# Recognition of UPF0234 protein UT18_C0003G0054 by a nanobody

The target was UPF0234 protein UT18_C0003G0054.

Target sequence: MAKDSSFDIVSDFDHQEMVNAVDQAKREIMGRYDFKGSISTVDFEAKEALLIHTEDDYRLKSIIDILESKIIKRGLSLKILDLTSPVDYATGGTVRKKIPFKKGLKSEDAKLISKLIRENYPKVKPNIQGEEIRVVSAKKDELQSVINFLKEQNFNFPLQFENYR

Starting nanobody, numbered sequentially rather than by an antibody scheme: QVQLQESGGGLVQPGGSLRLSCAASGFTINDFSMSWVRQAPGEGREWVSTIIENGDKAYYADSVKGRFTIARDNVKNTLYLLMDSLKSDDTAVYYCARFGGSGNYLDYWGQGTQVTVSS

Folding the sequences together gives this model.
């Protein structure tokens, strides 16, 4: 039996770089005149989300813009941030927003990727394994073609390709 | 095959302006976030600007905010960097790059165009 080659598809990011980006954002917020004396905080909720609490929608937008700039500067994808959550308007007029991180492949995303691989590379075998996909082929060249193909798809979440065997 | 080709660099005096171009082939430029990154002699790479896919939202390094503008022309499949109020510190090779997946944030790069700001 010929030995197959494989790699894993994952969706992850370097959490320490996210911490560094958020710290840089906090320092900018602290130093800006338009935030002086205001409630303007950015906190982690474990390793799963950012919590923003600030005075109004305009400051919220500014904080998100600052965060996104520092994330890009640190070499992280903005696709890590799930910005679809609603703004929570508190009594007293302040606003809060929870921004979950997109970490791990969701079931629907893994199924989408697996379907795309099967449709375009019928001899390649994608196996969904929890929040990852193991991709197996008898041919290493086919695996590289799959990677290149997936890089050309404009997914709304980050992908990494690792554990080549 | 993805390719990126920069042009428009040159020698310019402090306070001058340049427009860099990056012609893209093998993909639709609007479908990907695109970046400019520069490297001065003996320095590491410095991120300059990124324009987000499917729109005009853009981000700039603090060192270039208010002076540089990133834009793209979807008809010509070309990325631009409009550089005004140039300073000697802006001297570098400027690379156009495509934003990609994780550990490979910028997965395709051009060959670079030299910008020299000198009196």
């Amino acid at each position: 039996m010929a030995k197959d080659s494989s790699f894993d598809i994952v969706s992850d990011f370097d959490h320490q770089e996210m911490v560094n980006a958020v710290d840089q954002a906090k320092r900018e917020i602290m130093g800006r005149y338009d935030f002086k004396g205001s409630i303007s905080t950015v906190d982690f909720e474990a390793k799963e989300a950012l919590l923003i609490h600030t005075e109004d929608d305009y400051r919220l937008k500014s904080i998100i813009d600052i965060l996104e700039s520092k994330i890009i500067k640190r070499g992280l994808s903005l696709k890590i941030l799930d910005l679809t959550s609603p703004v929570d308007y508190a009594t007293g007029g302040t606003v809060r927003k929870k921004i979950p991180f997109k970490k791990g492949l969701k079931s629907e995303d893994a199924k989408l990727i697996s379907k795309l691989i099967r449709e375009n590379y019928p001899k390649v075998k994608p196996n969904i394994q929890g929040e990852e996909i193991r991709v197996v082929s008898a041919k290493k060249d086919e695996l590289q073609s799959v990677i290149n193909f997936l890089k050309e798809q404009n997914f709304n979440f980050p992908l990494q390709f690792e554990n080549y065997r | 095959q993805v390719q990126l080709q920069e042009s428009g660099g040159g020698l310019v005096q402090p306070g001058g302006s340049l427009r860099l171009s990056c012609a893209a082939s093998g993909f639709t430029i609007n479908d990907f976030s695109m970046s400019w990154v520069r490297q001065a002699p003996g320095e590491g790479r410095e991120w300059v600007s990124t324009i987000i896919e499917n729109g005009d939202k853009a981000y700039y390094a603090d060192s270039v905010k208010g002076r540089f503008t990133i834009a793209r022309d979807n008809v010509k499949n070309t990325l631009y960097l409009l550089m005004d109020s140039l300073k000697s510190d802006d001297t570098a090779v400027y690379y156009c790059a495509r934003f990609g997946g994780s550990g490979n944030y910028l997965d395709y790069w051009g060959q670079g165009t030299q910008v020299t700001v000198s009196s």

Every structure and effect reported here was computed from a model of the complex, not measured.

## CDR3 and the target loop around G75

The first variant carried Y105→G in the binder's CDR3, where the tyrosine had rested against target G75. This substitution was expected to enhance affinity greatly, and the variant became the current lead. The glycine only grazed G75, so the gain probably came from shedding an awkward ring or giving the loop more freedom to bend.

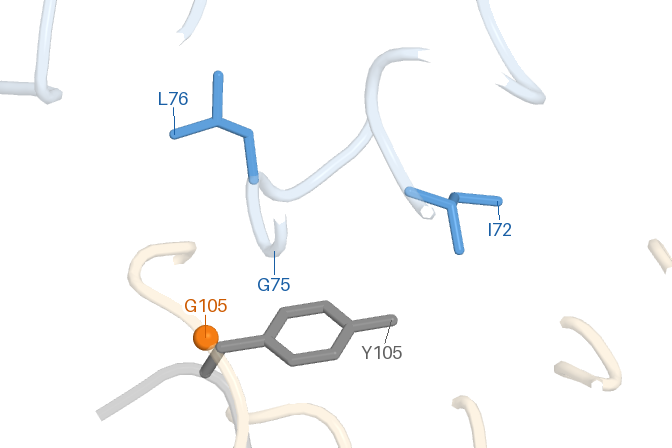
Y105→G beside target I72, G75 and L76, with the old side chain in gray, the new residue in orange and target residues in blue. Dashes in these pictures mark polar contacts in a single prediction; the description keeps to bonds found in a majority of the models.

Next door, N104→D put a negative charge on a residue that had lightly brushed target D12, F13, D14, G75 and Q160. Predicted affinity hardly moved, and asparagine was retained. The aspartate kept only a faint contact with G75, suggesting that neither side chain contributed much here.

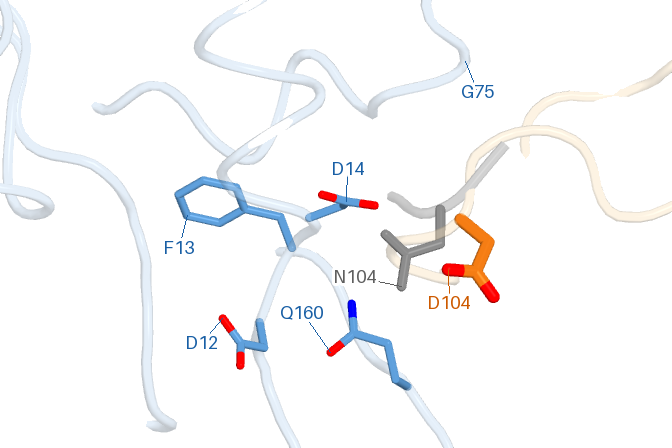
N104→D with target D12, F13, D14, G75 and Q160.

F99→W enlarged a CDR3 ring that had packed against target I72, L76 and S77. The change was expected to enhance affinity and was added to the current lead. The tryptophan lay against target G75 and L76, while binder G101 gained a backbone-to-backbone hydrogen bond with target K151. A glycine leaves its backbone open to a broad, flat ring, which may explain the fit, although the new hydrogen bond could also have helped.

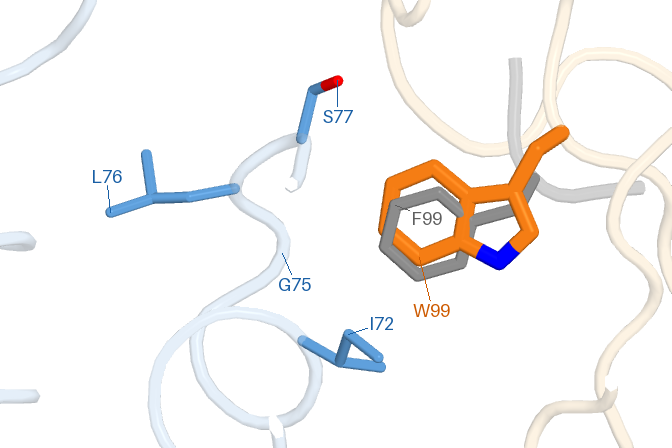
F99→W with target I72, G75, L76 and S77.

## The E68 helix and the surface around K151 and L159

In CDR2, Y59→F removed the hydroxyl from a tyrosine that hydrogen-bonded to target E68 and nestled among E68, S69, I72 and L78. Affinity was expected to stay about the same, so the current lead stood. Phenylalanine preserved the packing, and salt bridges appeared from binder E53 to target K79 and from binder K57 to target E68. The ring apparently mattered more than its hydrogen bond.

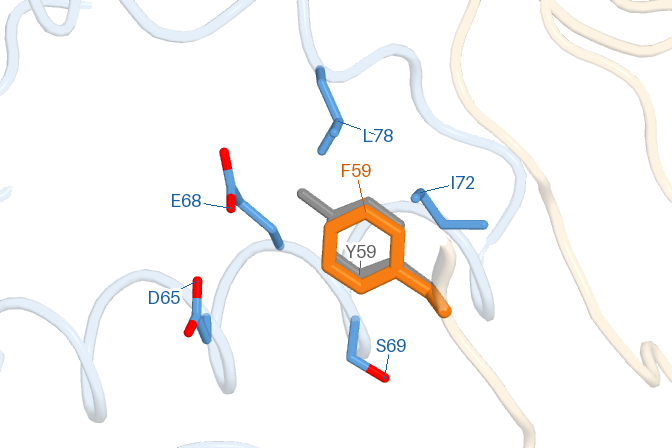
Y59→F with target D65, E68, S69, I72 and L78.

G103→Q added a side chain at a CDR3 position that had only skimmed target S77 and K79. No appreciable change in affinity was predicted, and glycine stayed. The glutamine hydrogen-bonded to the backbone of target D12 and packed against F13, I80, P158 and Q160. Why this added contact brought no benefit was unclear.

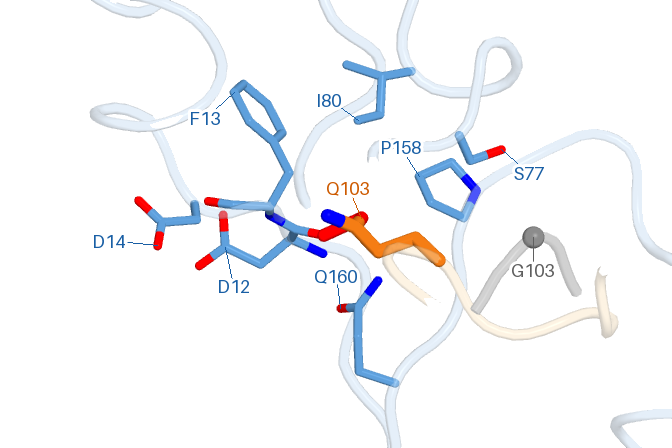
G103→Q with target D12, F13, D14, S77, I80, P158 and Q160.

S102→Q lengthened the adjacent residue, which lay against target L159 and shared a backbone hydrogen bond with it. This too left the expected affinity essentially unchanged and was not adopted. Glutamine kept the backbone bond and spread over target K151, L159 and F161. Elsewhere, binder E53 paired with target K79, and binder W99 reached target S77. The site seemed to tolerate a longer neutral chain without rewarding it.

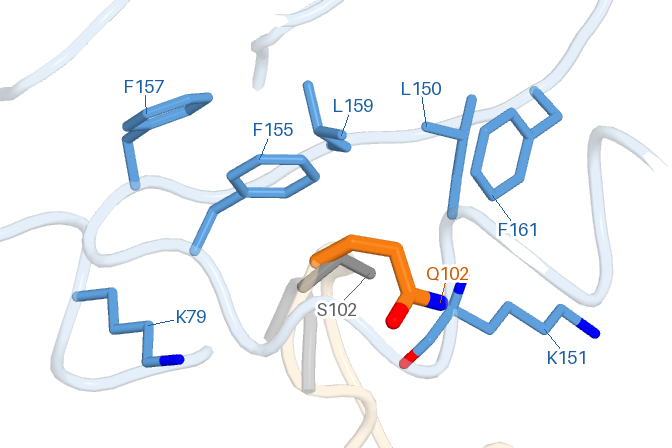
S102→Q with target K79, L150, K151, F155, F157, L159 and F161.

At the end of CDR3, Y108→H replaced a tyrosine in marginal contact with target E152. The variant roughly matched the current lead in predicted affinity and was set aside. Histidine made no persistent contact with the target, consistent with a peripheral position.

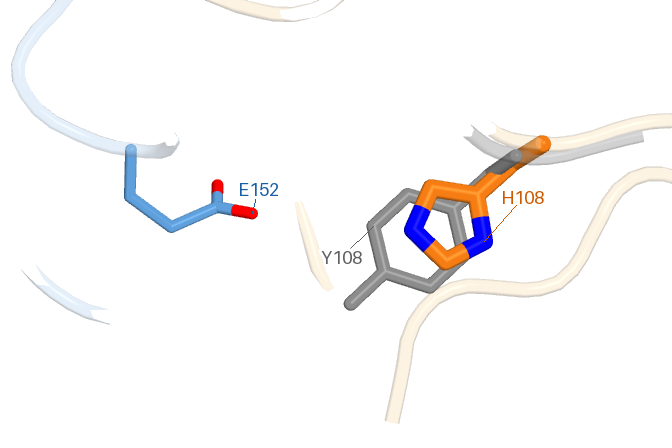
Y108→H with target E152.

S102→R placed a positive charge where serine had both packed and paired backbones with target L159. It was expected to reduce affinity sharply, and serine was kept. The arginine lay against target K151, bringing like charges together. The backbone bond to L159 was lost, as was that between binder G101 and target K151, so repulsion may have pushed the loop out of place.

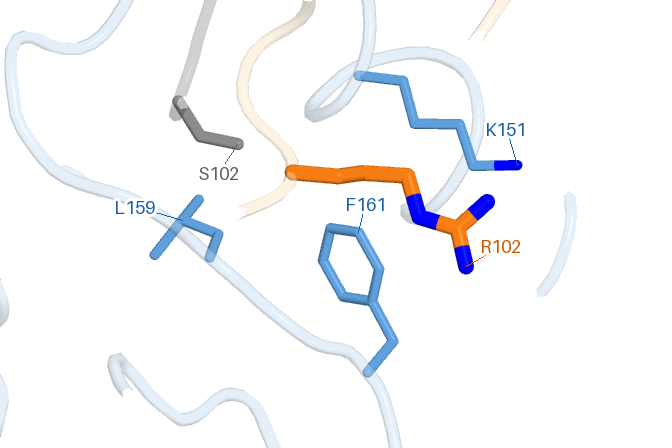
S102→R with target K151, L159 and F161, the old binder superimposed on the new pose.

Back in CDR2, Y59→V put a short, branched side chain in place of the tyrosine spanning target E68, S69, I72 and L78. A large reduction in affinity was expected, and the variant was dropped. Valine reached only S69 and I72. Binder K57 switched its salt bridge from target D65 to E68, and binder E53 gained one with target K79. Because phenylalanine had been tolerated, the likeliest cause was the loss of the ring's broad packing.

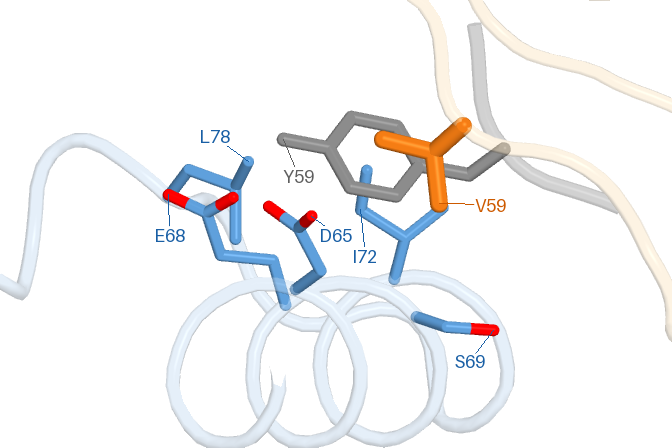
Y59→V with target D65, E68, S69, I72 and L78.

I52→K introduced a charge at a CDR2 position that had made glancing contact with target I72 and L78. The predicted effect on affinity was negligible, and isoleucine remained. Lysine came just within reach of target E68 without forming a salt bridge, while binder Y59 and S102 lost their packing against target S69 and L159, respectively. Neither residue at position 52 appeared to bear much of the interface.

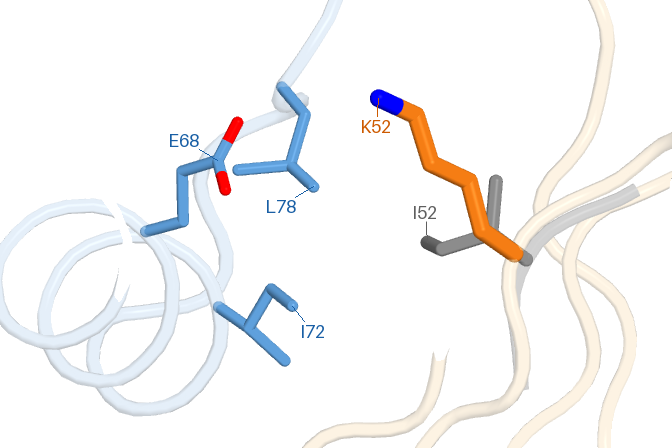
I52→K with target E68, I72 and L78.

In CDR1, F32→D exchanged a ring that leaned on target E152 for a small acid. Affinity was expected to fall steeply, so the current lead was unchanged. The aspartate found no lasting partner on the target. Lost packing was a plausible cause, perhaps compounded by a negative charge facing the glutamate.

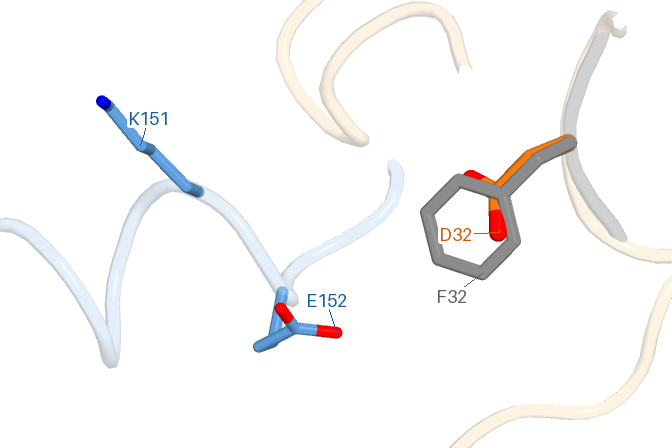
F32→D with target K151 and E152.

S102→F brought an aromatic ring to the CDR3 position whose backbone paired with target L159. This substitution was expected to reduce affinity greatly and was not kept. Phenylalanine packed against target K151, L159 and F161, just as glutamine had, and binder W99 again reached target S77, but the backbone bond to L159 was missing. Serine and glutamine kept that bond whereas arginine and phenylalanine lost it, suggesting that it counted for more than side-chain packing.

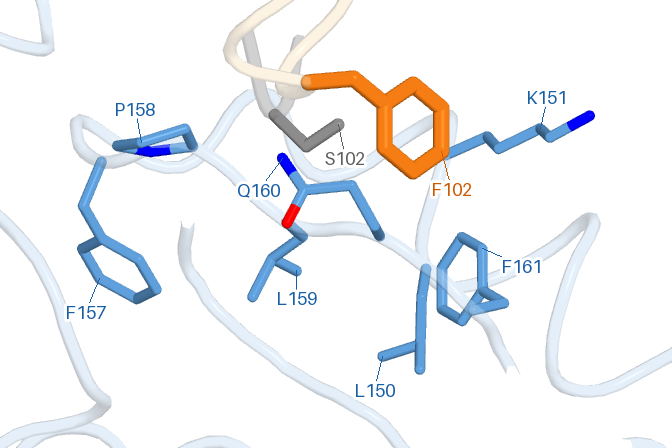
S102→F with target L150, K151, F157, P158, L159, Q160 and F161.

## Polar contacts around Q160, K79 and E152

N104→S shortened a CDR3 side chain that, in the current lead, rested on target Q160. The variant was expected to enhance affinity and took over as the current lead. Serine itself only brushed target K151, L159 and F161. However, binder E53 formed a salt bridge with target K79, binder W99 packed against target S77, and the backbone of binder S102 hydrogen-bonded to target N154. A smaller residue may have let the loop settle in a way that the asparagine-sized aspartate, tried in an earlier background, did not.

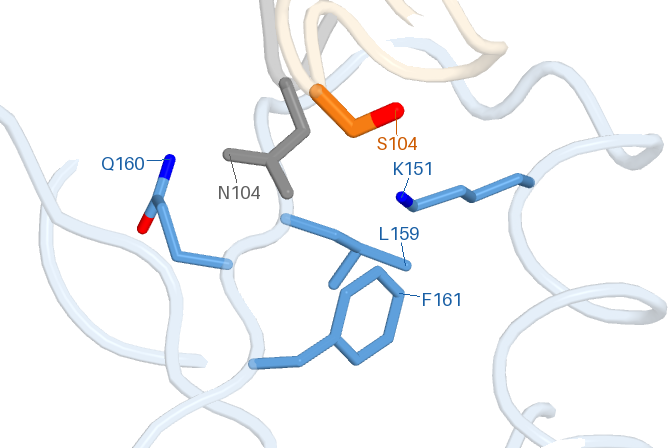
N104→S with target K151, L159, Q160 and F161.

E53→A truncated the CDR2 glutamate that now formed a salt bridge with target K79 and a hydrogen bond with N154. The expected result was a large loss of affinity, and glutamate was retained. Alanine had no stable contact with the target. Binder S102 also lost its hydrogen bonds to target N154 and F155, although the backbone of binder G101 gained bonds to target K79 and F155. The acid probably both engaged the target and helped to position CDR3.

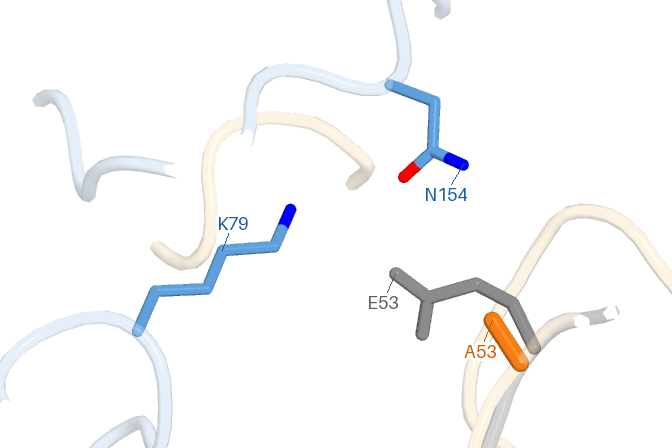
E53→A with target K79 and N154.

At the base of CDR3, R98→V replaced the arginine that formed a salt bridge with target E152. It was expected to reduce affinity, though less severely, and was not carried forward. Valine did not engage the target, and the backbone of binder S102 lost its bond to target N154. Binder D107 gained packing and a salt bridge with target K151, which apparently fell short of compensating.

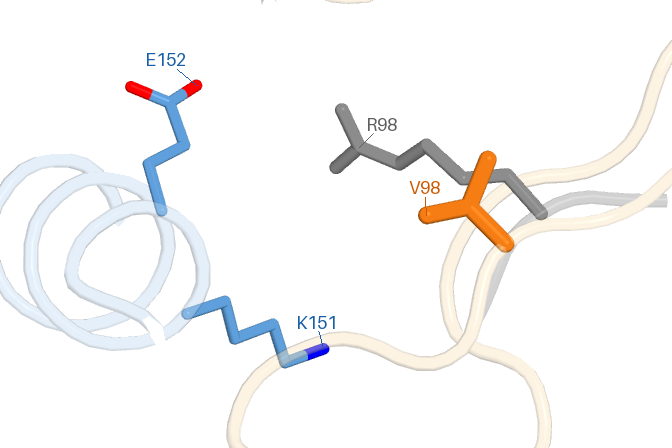
R98→V with target K151 and E152.

## The interface as a whole

The best design combined Y105→G, F99→W and N104→S. Together these were expected to enhance affinity greatly over the starting nanobody, and the interface was predicted with confidence.

Final sequence: QVQLQESGGGLVQPGGSLRLSCAASGFTINDFSMSWVRQAPGEGREWVSTIIENGDKAYYADSVKGRFTIARDNVKNTLYLLMDSLKSDDTAVYYCARWGGSGSGLDYWGQGTQVTVSS

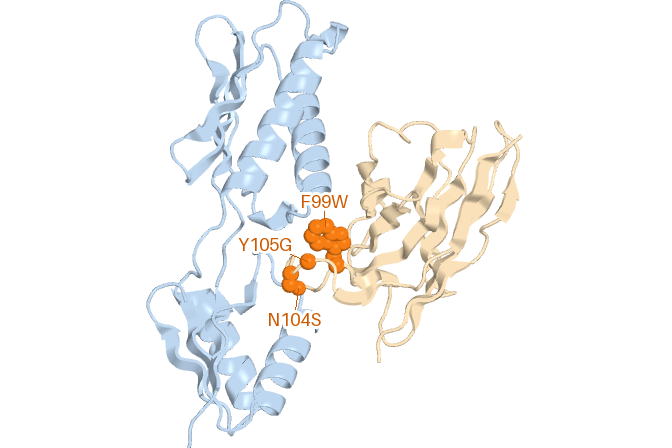
The final complex, with the target in pale blue, the binder in pale orange and the side chains that differ from the start as orange spheres.

The predictions favored aromatic binder residues at three sites: tyrosine or phenylalanine at 59 against the target's E68 helix, tryptophan at 99 over the G75–S77 loop, and phenylalanine at 32 against E152. They also favored complementary charges, with binder E53 facing target K79 and binder R98 facing target E152. Other contacts, including binder W47 and T50 on target I72 and binder D62 with target K70, were present but never tested by substitution.

Within CDR3, the models preferred small residues at 104 and 105, and a residue at 102, such as serine, that preserved backbone pairing with target L159. Extra contacts from glutamine at 102 or 103 earned no clear predicted benefit. The changes they counted against were arginine or phenylalanine at 102, aspartate at 32, valine in place of the ring at 59, and removal of the charged side chain at 53 or 98.